# Editing a minibinder against a Flavobacteriales AhpC/TSA family protein

The target, an AhpC/TSA family protein from Flavobacteriales (possibly a single domain of it): MMKGFHIYLILISVCLACTNQAPENISVKNYPITDTIPIYDFEDLEPLLYTNSDTTYMVNFWAMWCAPCVKELPYFVEYAKSNRNQKTKVIYISLDFPKDIDSKIKPFLKRKNITSKVILLDDPDSNYWIDEIDPNWSGAIPFTIVFNKEKREYFERSFESLQDLENTIHKHFNTN

The 63-residue starting binder: MEKRYKIKRFENDEARPLKIIKFYKDSNVDPPSNSGVIGVRIFPADVSDEELEKMAEEMQKEL

Computed backbone of the complex, before any changes:
């Protein structure tokens, strides 16, 4: 494997330098800063809803037109910043319209200091993909999926505070 | 015996592809039927599809 690592000034000649070959390029854990918002259909989105890792993912379905979604966003932002001992990553799935990406969504994300991954879901077959995600889901937002390789929980509600969010996650995913 | 499951392979990370088995409440004829997901099992991508099919056939009997 003799490419990609040139960028990091990694010497090619010694494949035996296992301690230097992997961590920084992959473990930078690239939930990129969102100067680009990809547009996915459900086929593109579905793989992001599952993991075989110990990382806990929080996938939040929201939209700017959803007042309770917007109200709770600061709690997710603060949770992601303050919970550094828990390997948690947040992915935001916007149900806003693609035409609004540059004029409305990106300025909104900047004002709210949202730097985690944001994807716009644009798939007209909503009855299908709602049922494929969770048949108990009414399709209403906010809706949050929290999962790692061993556990998976669905929350069709807004969180009322950072404490509510923390208590809920700790109940299901943190063992002391 | 009609299948109530689908096997999917995902390439969601460059280093860690995976496979899943989705189990459905009703027989899997084609979406969008009255199928509702009632279970998911996650496997390393190196488990063969033949092994997954055998496991899925047994697991659906218990769901």
């Amino acid at each position: 494997m003799m490419k990609g690592f040139h960028i990091y000034l990694i010497l090619i000649s010694v494949c035996l330098a296992c301690t230097n070959q992997a961590p920084e390029n992959i473990s930078v854990k690239n939930y990129p800063i969102t100067d680009t918002i990809p547009i996915y259909d459900f086929e593109d989105l579905e793989p992001l809803l599952y993991t075989n890792s110990d990382t806990t993912y929080m996938v939040n379905f929201w939209a700017m037109w959803c007042a309770p979604c917007v109200k709770e966003l600061p709690y997710f932002v603060e949770y992601a910043k303050s919970n550094r001992n828990q390997k948690t990553k947040v992915i935001y799935i916007s149900l806003d319209f693609p035409k609004d990406i540059d004029s409305k969504i990106k300025p909104f994300l900047k004002r709210k200091n949202i730097t985690s991954k944001v994807i716009l879901l644009d798939d007209p077959d909503s009855n299908y993909w709602i049922d494929e995600i969770d048949p108990n889901w009414s399709g209403a937002i906010p809706f949050t999926i929290v999962f790692n390789k061993e556990k998976r929980e669905y929350f069709e509600r807004s969180f009322e505070s950072l404490q509510d969010l923390e208590n809920t996650i700790h109940k299901h995913f943190n063992t002391n | 015996m009609e299948k109530r499951y689908k096997i999917k392979r995902f390439e969601n990370d460059e280093a860690r592809p995976l496979k899943i088995i989705k189990f459905y409440k009703d027989s899997n004829v084609d979406p969008p039927s009255n199928s509702g997901v009632i279970g998911v099992r996650i496997f390393p991508a190196d488990v063969s599809d033949e092994e997954l099919e055998k496991m899925a056939e047994e697991m659906q009997k218990e769901l």

The site spanned two stretches of the target. Around target Glu46, Pro47 and Tyr50 and the loop residues Thr51 and Asn52 lay the binder's three strands. Target Tyr128 and Glu132, both helical, met a binder loop, and the first two strands also reached Glu132.

All structures and binding effects here were computed, not measured, and may be mistaken. Each candidate was made from the running best and compared with it; edits always refer to binder residues.

## 1. p.Glu11Ile

With p.Glu11Ile, the modelled interface improved, giving a new running best. In the first strand, Glu11 had no stable partner, and isoleucine only grazed target Pro47. However, the binder shifted: its Pro32 left target Tyr128, while its Asp13 settled against target Leu48 and Tyr57, hydrogen-bonding to the tyrosine. The benefit was probably indirect.

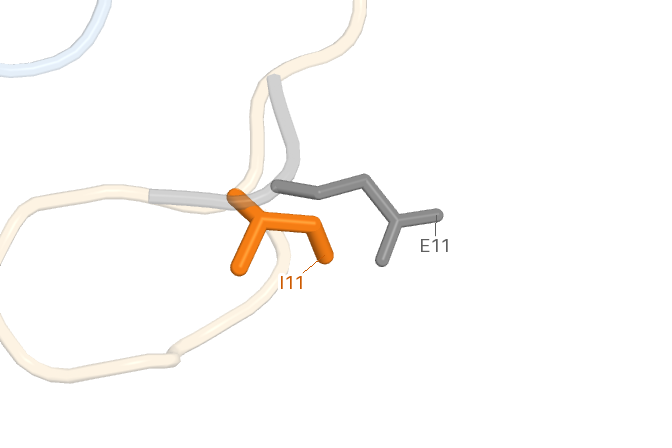
The p.Glu11Ile site, with no target residue near enough to draw; close-ups show old side chains gray, new ones orange and target residues blue. Throughout, dashed lines are the polar contacts of just the one model drawn; a bond that most other predictions lack is treated as absent in the text.

## 2. p.Leu18Ile

The candidate carrying p.Leu18Ile ranked better and was kept. Leucine, in the second strand, had touched target Tyr50, Thr51 and Asn52. Isoleucine retained Tyr50, and binder Ile42 picked up Thr51. Beta-branched residues suit strands, which may have helped, though the contacts alone did not explain the gain.

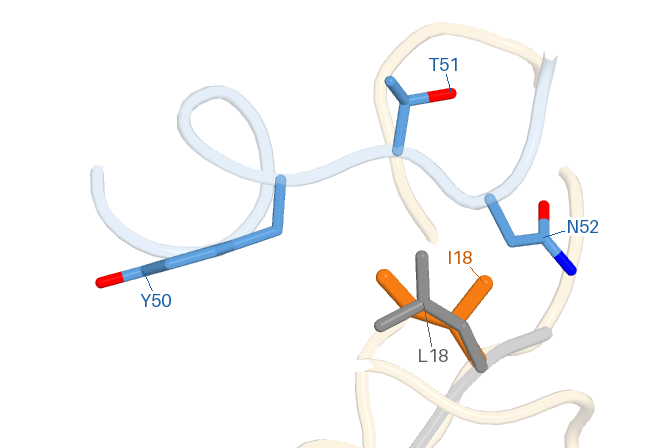
The p.Leu18Ile edit beside target Tyr50, Thr51 and Asn52.

## 3. p.Lys22Ser/p.Asp30Glu

Predicted affinity was far lower after p.Lys22Ser/p.Asp30Glu, and the pair was dropped. Binder Lys22 had formed salt bridges with target Glu46 and Glu132, lain against Tyr50 and hydrogen-bonded to the Glu132 backbone. Short, neutral serine did none of this. Loop position 30 had no lasting contact either way, so losing the lysine was the likelier cause.

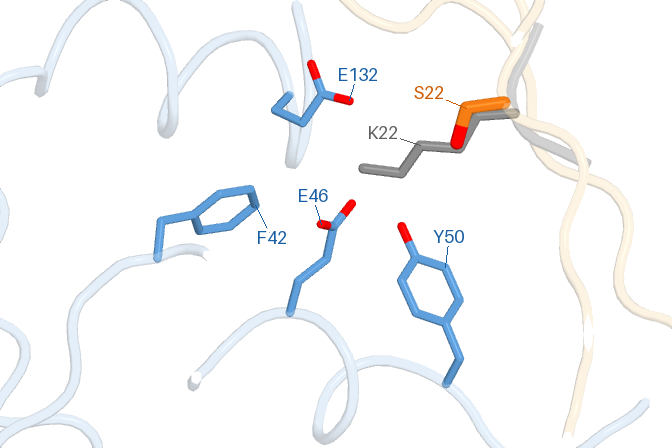
The p.Lys22Ser edit with target Phe42, Glu46, Tyr50 and Glu132.

## 4. p.Ile20Thr

The p.Ile20Thr candidate was predicted to bind far more weakly and was discarded. Both side chains reached target Tyr50 from the second strand, but threonine brought a hydroxyl to what had been a nonpolar contact, plausibly a poor match for the ring. Binder Lys22 also lost its bond to the target Glu132 backbone, and binder Ile42 left target Thr51.

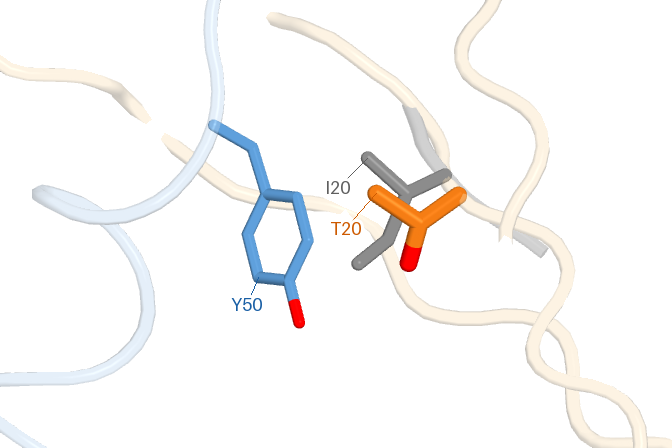
The p.Ile20Thr edit next to target Tyr50.

## 5. p.Ile18Arg/p.Val40Gly

Under p.Ile18Arg/p.Val40Gly, the modelled interface deteriorated sharply, so the running best stood. Binder Ile18 and Val40 had both rested on target Tyr50. The binder now sat differently, with Arg18 brushing target Ile26 and Gly40 only skimming Tyr50 and Thr51. Adding a charge and removing a side chain could each have undone the nonpolar cover on the tyrosine.

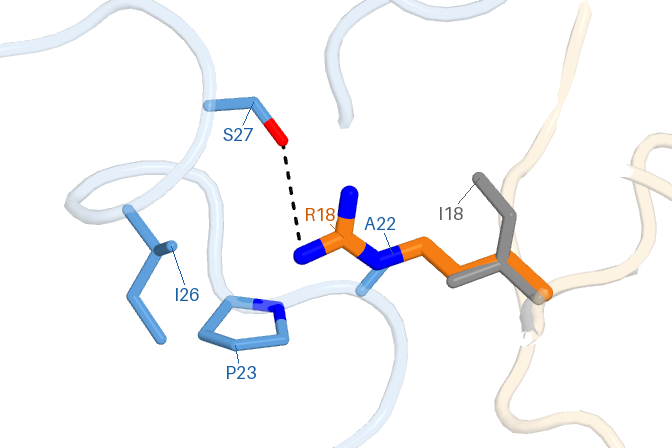
The p.Ile18Arg edit, with the old binder laid onto the new pose, near target Ala22, Pro23, Ile26 and Ser27.

## 6. p.Glu14Asp

The edit p.Glu14Asp ranked worse and was not kept. From its loop, glutamate had hydrogen-bonded to target Thr51, Ser53 and Thr55 while leaning on Tyr57. Aspartate bonded to Thr51, Ser53 and Tyr57, but gave up Thr55 and the packing. With the charge unchanged, its shorter reach seemed to be the problem.

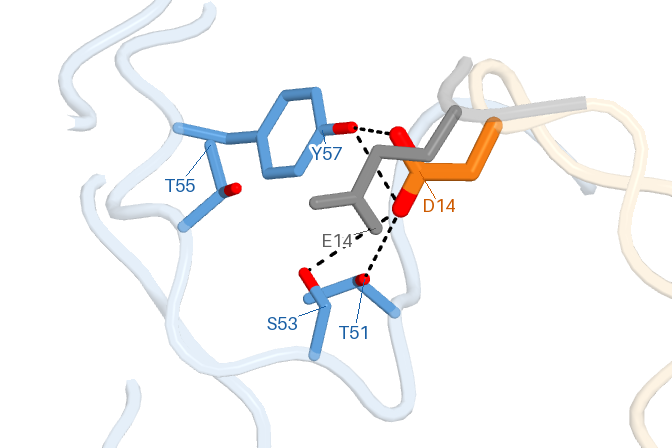
The p.Glu14Asp edit among target Thr51, Ser53, Thr55 and Tyr57.

## 7. p.Tyr24Gln/p.Val37Thr

By the model, p.Tyr24Gln/p.Val37Thr was less likely to bind, and it was set aside. Binder Tyr24 had both hydrogen-bonded to and lain against target Glu132; glutamine did neither. Thr37 traded valine's packing against Glu132 for bonds to the backbone of target Asp131 and Glu132. Binder Lys6 gained a salt bridge to Glu132, while Lys22 slipped off target Tyr50. The new polar contacts apparently did not repay the lost packing.

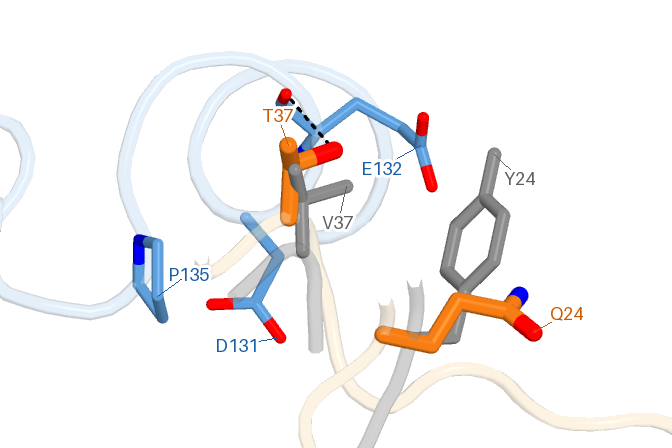
The p.Tyr24Gln/p.Val37Thr edits near target Asp131, Glu132 and Pro135.

## 8. p.Phe10Leu/p.Ile11Glu

Combining p.Phe10Leu/p.Ile11Glu lowered predicted affinity, and neither edit was retained. Leu10 touched target Glu46, Pro47 and Tyr50, as phenylalanine had, and position 11 still grazed Pro47. The binder shifted, and its Asp13 lost target Leu48 and Tyr57, although its Glu14 gained a salt bridge to target Lys117. This resembled the first candidate in reverse, so the leucine's own effect remained unclear.

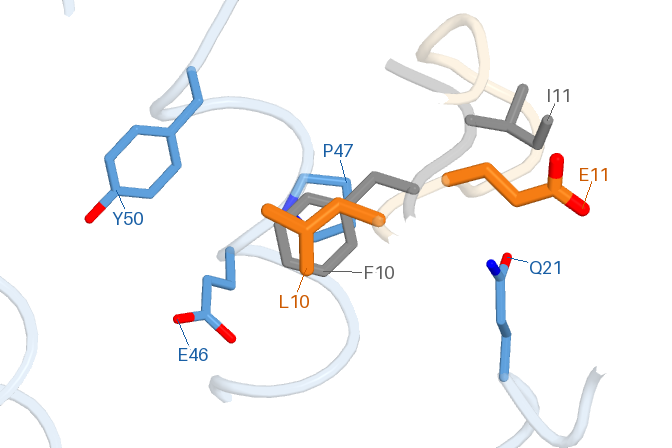
The p.Phe10Leu/p.Ile11Glu edits with target Gln21, Glu46, Pro47 and Tyr50.

## 9. p.Ile20Val/p.Ile42Val

The p.Ile20Val/p.Ile42Val candidate was predicted to bind more tightly and became the running best. Val20 stayed on target Tyr50, and Val42, in the third strand, kept Tyr50 and Asn52 while releasing Thr51. Neither contact accounted for the gain. Valine is nearly threonine's size, however, suggesting that polarity was the earlier trouble at position 20.

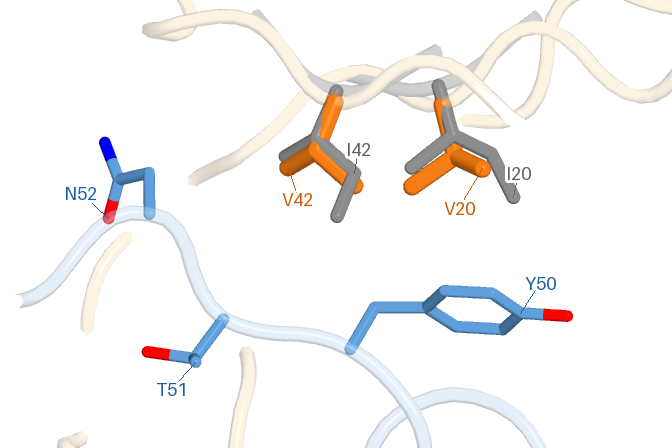
The p.Ile20Val/p.Ile42Val edits facing target Tyr50, Thr51 and Asn52.

## 10. p.Ile11Gln/p.Ile18Phe

With p.Ile11Gln/p.Ile18Phe, the design ranked worse, leaving the running best in place. Binder Ile18 had by now been touching target Tyr50 and Asn52, and phenylalanine added Thr51. Gln11 still skimmed target Pro47, but binder Asp13 lost target Tyr57 and a salt bridge to target Lys89. That loss may have outweighed anything the larger ring offered.

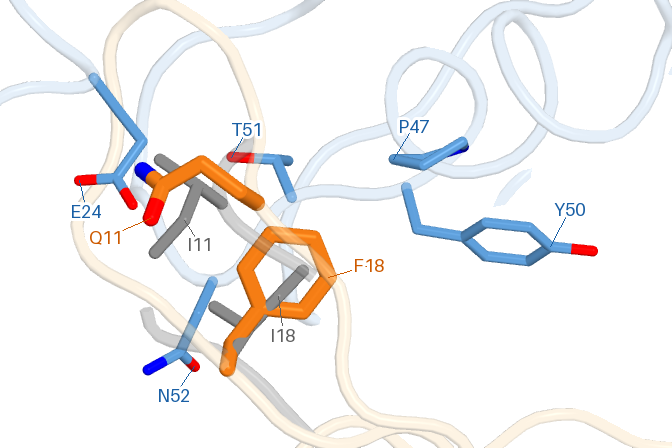
The p.Ile11Gln/p.Ile18Phe edits with target Glu24, Pro47, Tyr50, Thr51 and Asn52.

## 11. p.Ile11Gln/p.Ile18Ala

The pair p.Ile11Gln/p.Ile18Ala was much less likely to bind, by the model, and was dropped. Gln11 had no stable contact, and binder Asp13 again lost target Tyr57 and Lys89. Alanine left target Tyr50 and hardly reached Asn52, which binder Pro44 now touched. Since the previous candidate shared Gln11, the steeper fall suggested that position 18 needed more bulk than a methyl group.

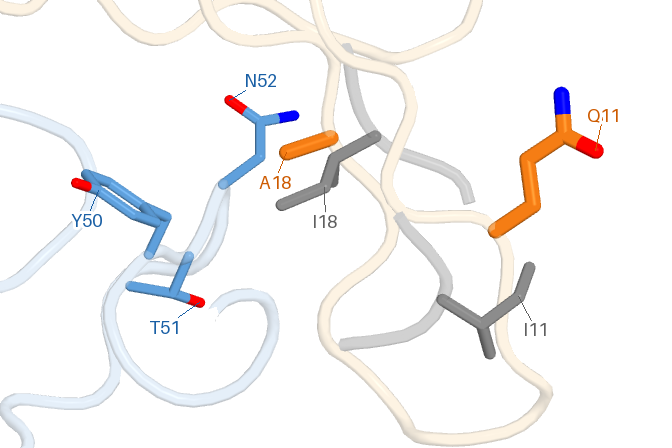
The p.Ile11Gln/p.Ile18Ala edits near target Tyr50, Thr51 and Asn52.

## 12. p.Glu62Asp

Predicted affinity was essentially unchanged by p.Glu62Asp, so the running best stayed. This position, in the binder's C-terminal helix, made no lasting target contact with either acid, consistent with its length mattering little.

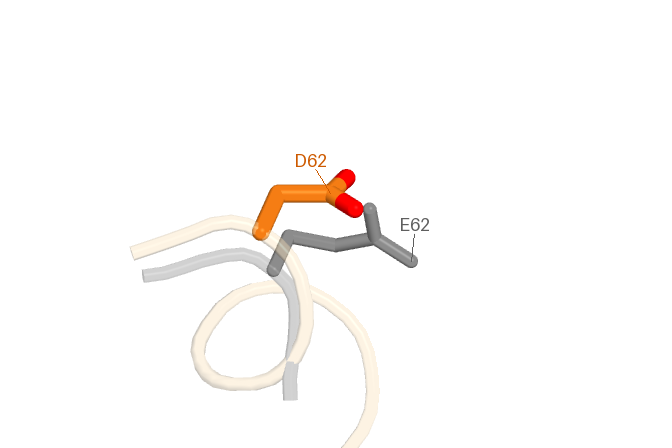
The p.Glu62Asp site, with no target residue close enough to draw.

## 13. p.Phe10Leu/p.Tyr24Asp

The p.Phe10Leu/p.Tyr24Asp candidate ranked far worse and was discarded. The model could not place the binder reliably, so no new contacts could be read. Binder Phe10 had covered target Glu46, Pro47 and Tyr50, and Tyr24 had held target Glu132. Aspartate might have been repelled by that glutamate, but neither edit was tested alone.

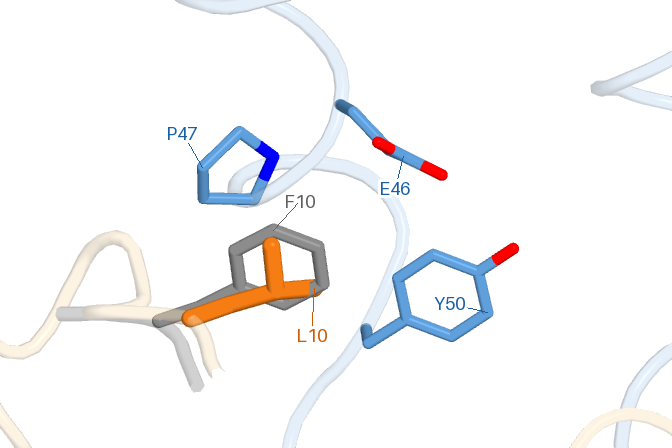
The p.Phe10Leu edit with target Glu46, Pro47 and Tyr50.

## 14. p.Ile11Phe

After p.Ile11Phe, the modelled interface deteriorated, and isoleucine stayed. Both residues merely brushed target Pro47. Binder Asn12 and Glu14 gained hydrogen bonds to the target Tyr50 backbone and Tyr57, respectively, while binder Ile18 left target Asn52. These changes gave no clear explanation, but hydrophobicity alone seemed insufficient at position 11.

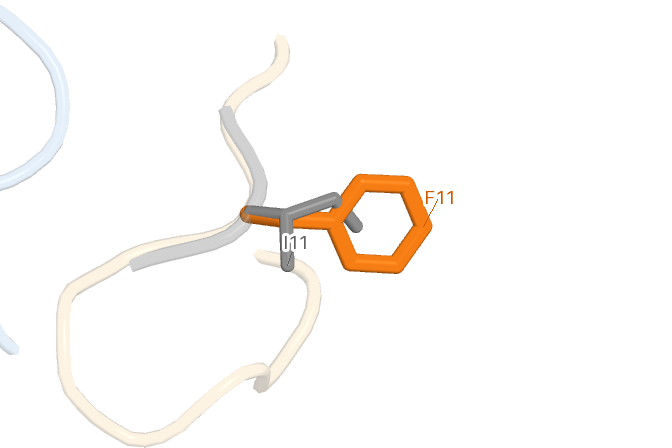
The p.Ile11Phe site, with no target residue near enough to show.

## 15. p.Ser33Tyr/p.Ser35Pro

Predicted affinity was higher with p.Ser33Tyr/p.Ser35Pro, and both edits were carried forward. Neither loop serine had held the target; Tyr33 just grazed target Tyr128, and Pro35 had no stable partner. Between them, binder Asn34 gained a hydrogen bond to the Tyr128 backbone and contact with target Asp131. Proline's rigidity may have positioned the loop, though the tyrosine could also have contributed.

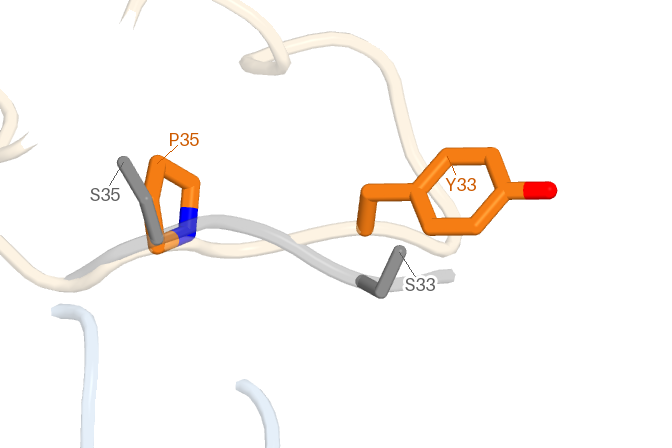
The p.Ser33Tyr/p.Ser35Pro edits, with no target residue close enough to draw.

## 16. p.Val37Arg

The p.Val37Arg candidate was predicted to bind more weakly and was not kept. Valine had lain against target Glu132, its backbone now bonded to that of Asp131. Arginine instead bonded to target Tyr154 and the backbone of Glu132 and Ile133, forming no salt bridge despite the nearby acids. Binder Asn34 lost target Tyr128 and Glu132, suggesting that the long side chain disturbed the loop.

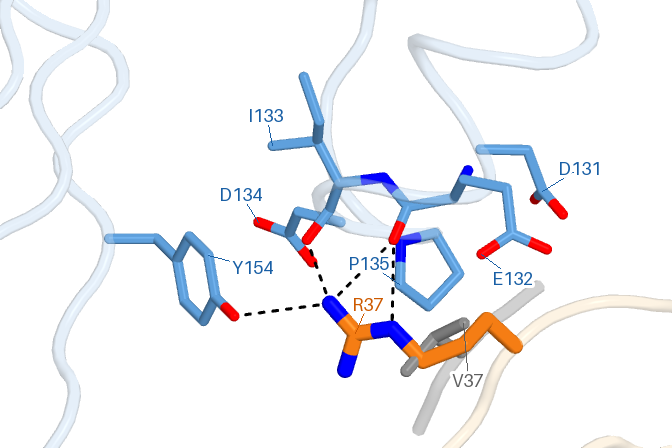
The p.Val37Arg edit among target Asp131, Glu132, Ile133, Asp134, Pro135 and Tyr154.

## The final design

Candidate 15 was the overall best, ranking far better than the start with a confidently modelled interface. It carried p.Glu11Ile/p.Leu18Ile/p.Ile20Val/p.Ser33Tyr/p.Ser35Pro/p.Ile42Val.

Its sequence: MEKRYKIKRFINDEARPIKVIKFYKDSNVDPPYNPGVIGVRVFPADVSDEELEKMAEEMQKEL

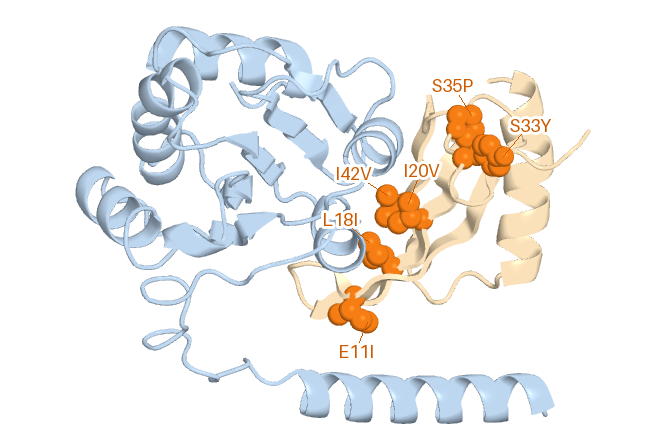
The final complex, with the target pale blue, the binder pale orange and side chains that differ from the start as orange spheres.

## What this target wants from a binder

The predictions favored a nonpolar surface around target Tyr50, built from binder Phe10, Ile18, Val20, Val40 and Val42. Compact, beta-branched side chains did well at positions 18, 20 and 42. Candidates that put polar, charged or very small residues into this patch fared far worse.

At target Glu46 and Glu132, the model favored long, positive side chains, supplied by binder Lys8 and Lys22, with Tyr24 and Val37 lying against Glu132. Candidates lacking Lys22 or Tyr24 ranked lower, though always alongside another edit, and arginine at position 37 was disfavored.

On the flanks, the favored design had binder Asp13 meeting target Tyr57, Lys89 and Lys117, a full-length Glu14 reaching target Thr51, Ser53 and Thr55, and Asn34 engaging target Tyr128, Asp131 and Glu132. Binder Ile11 and the Tyr33 and Pro35 pair hardly touched the target, yet improved the predictions, probably by helping to position those neighbors.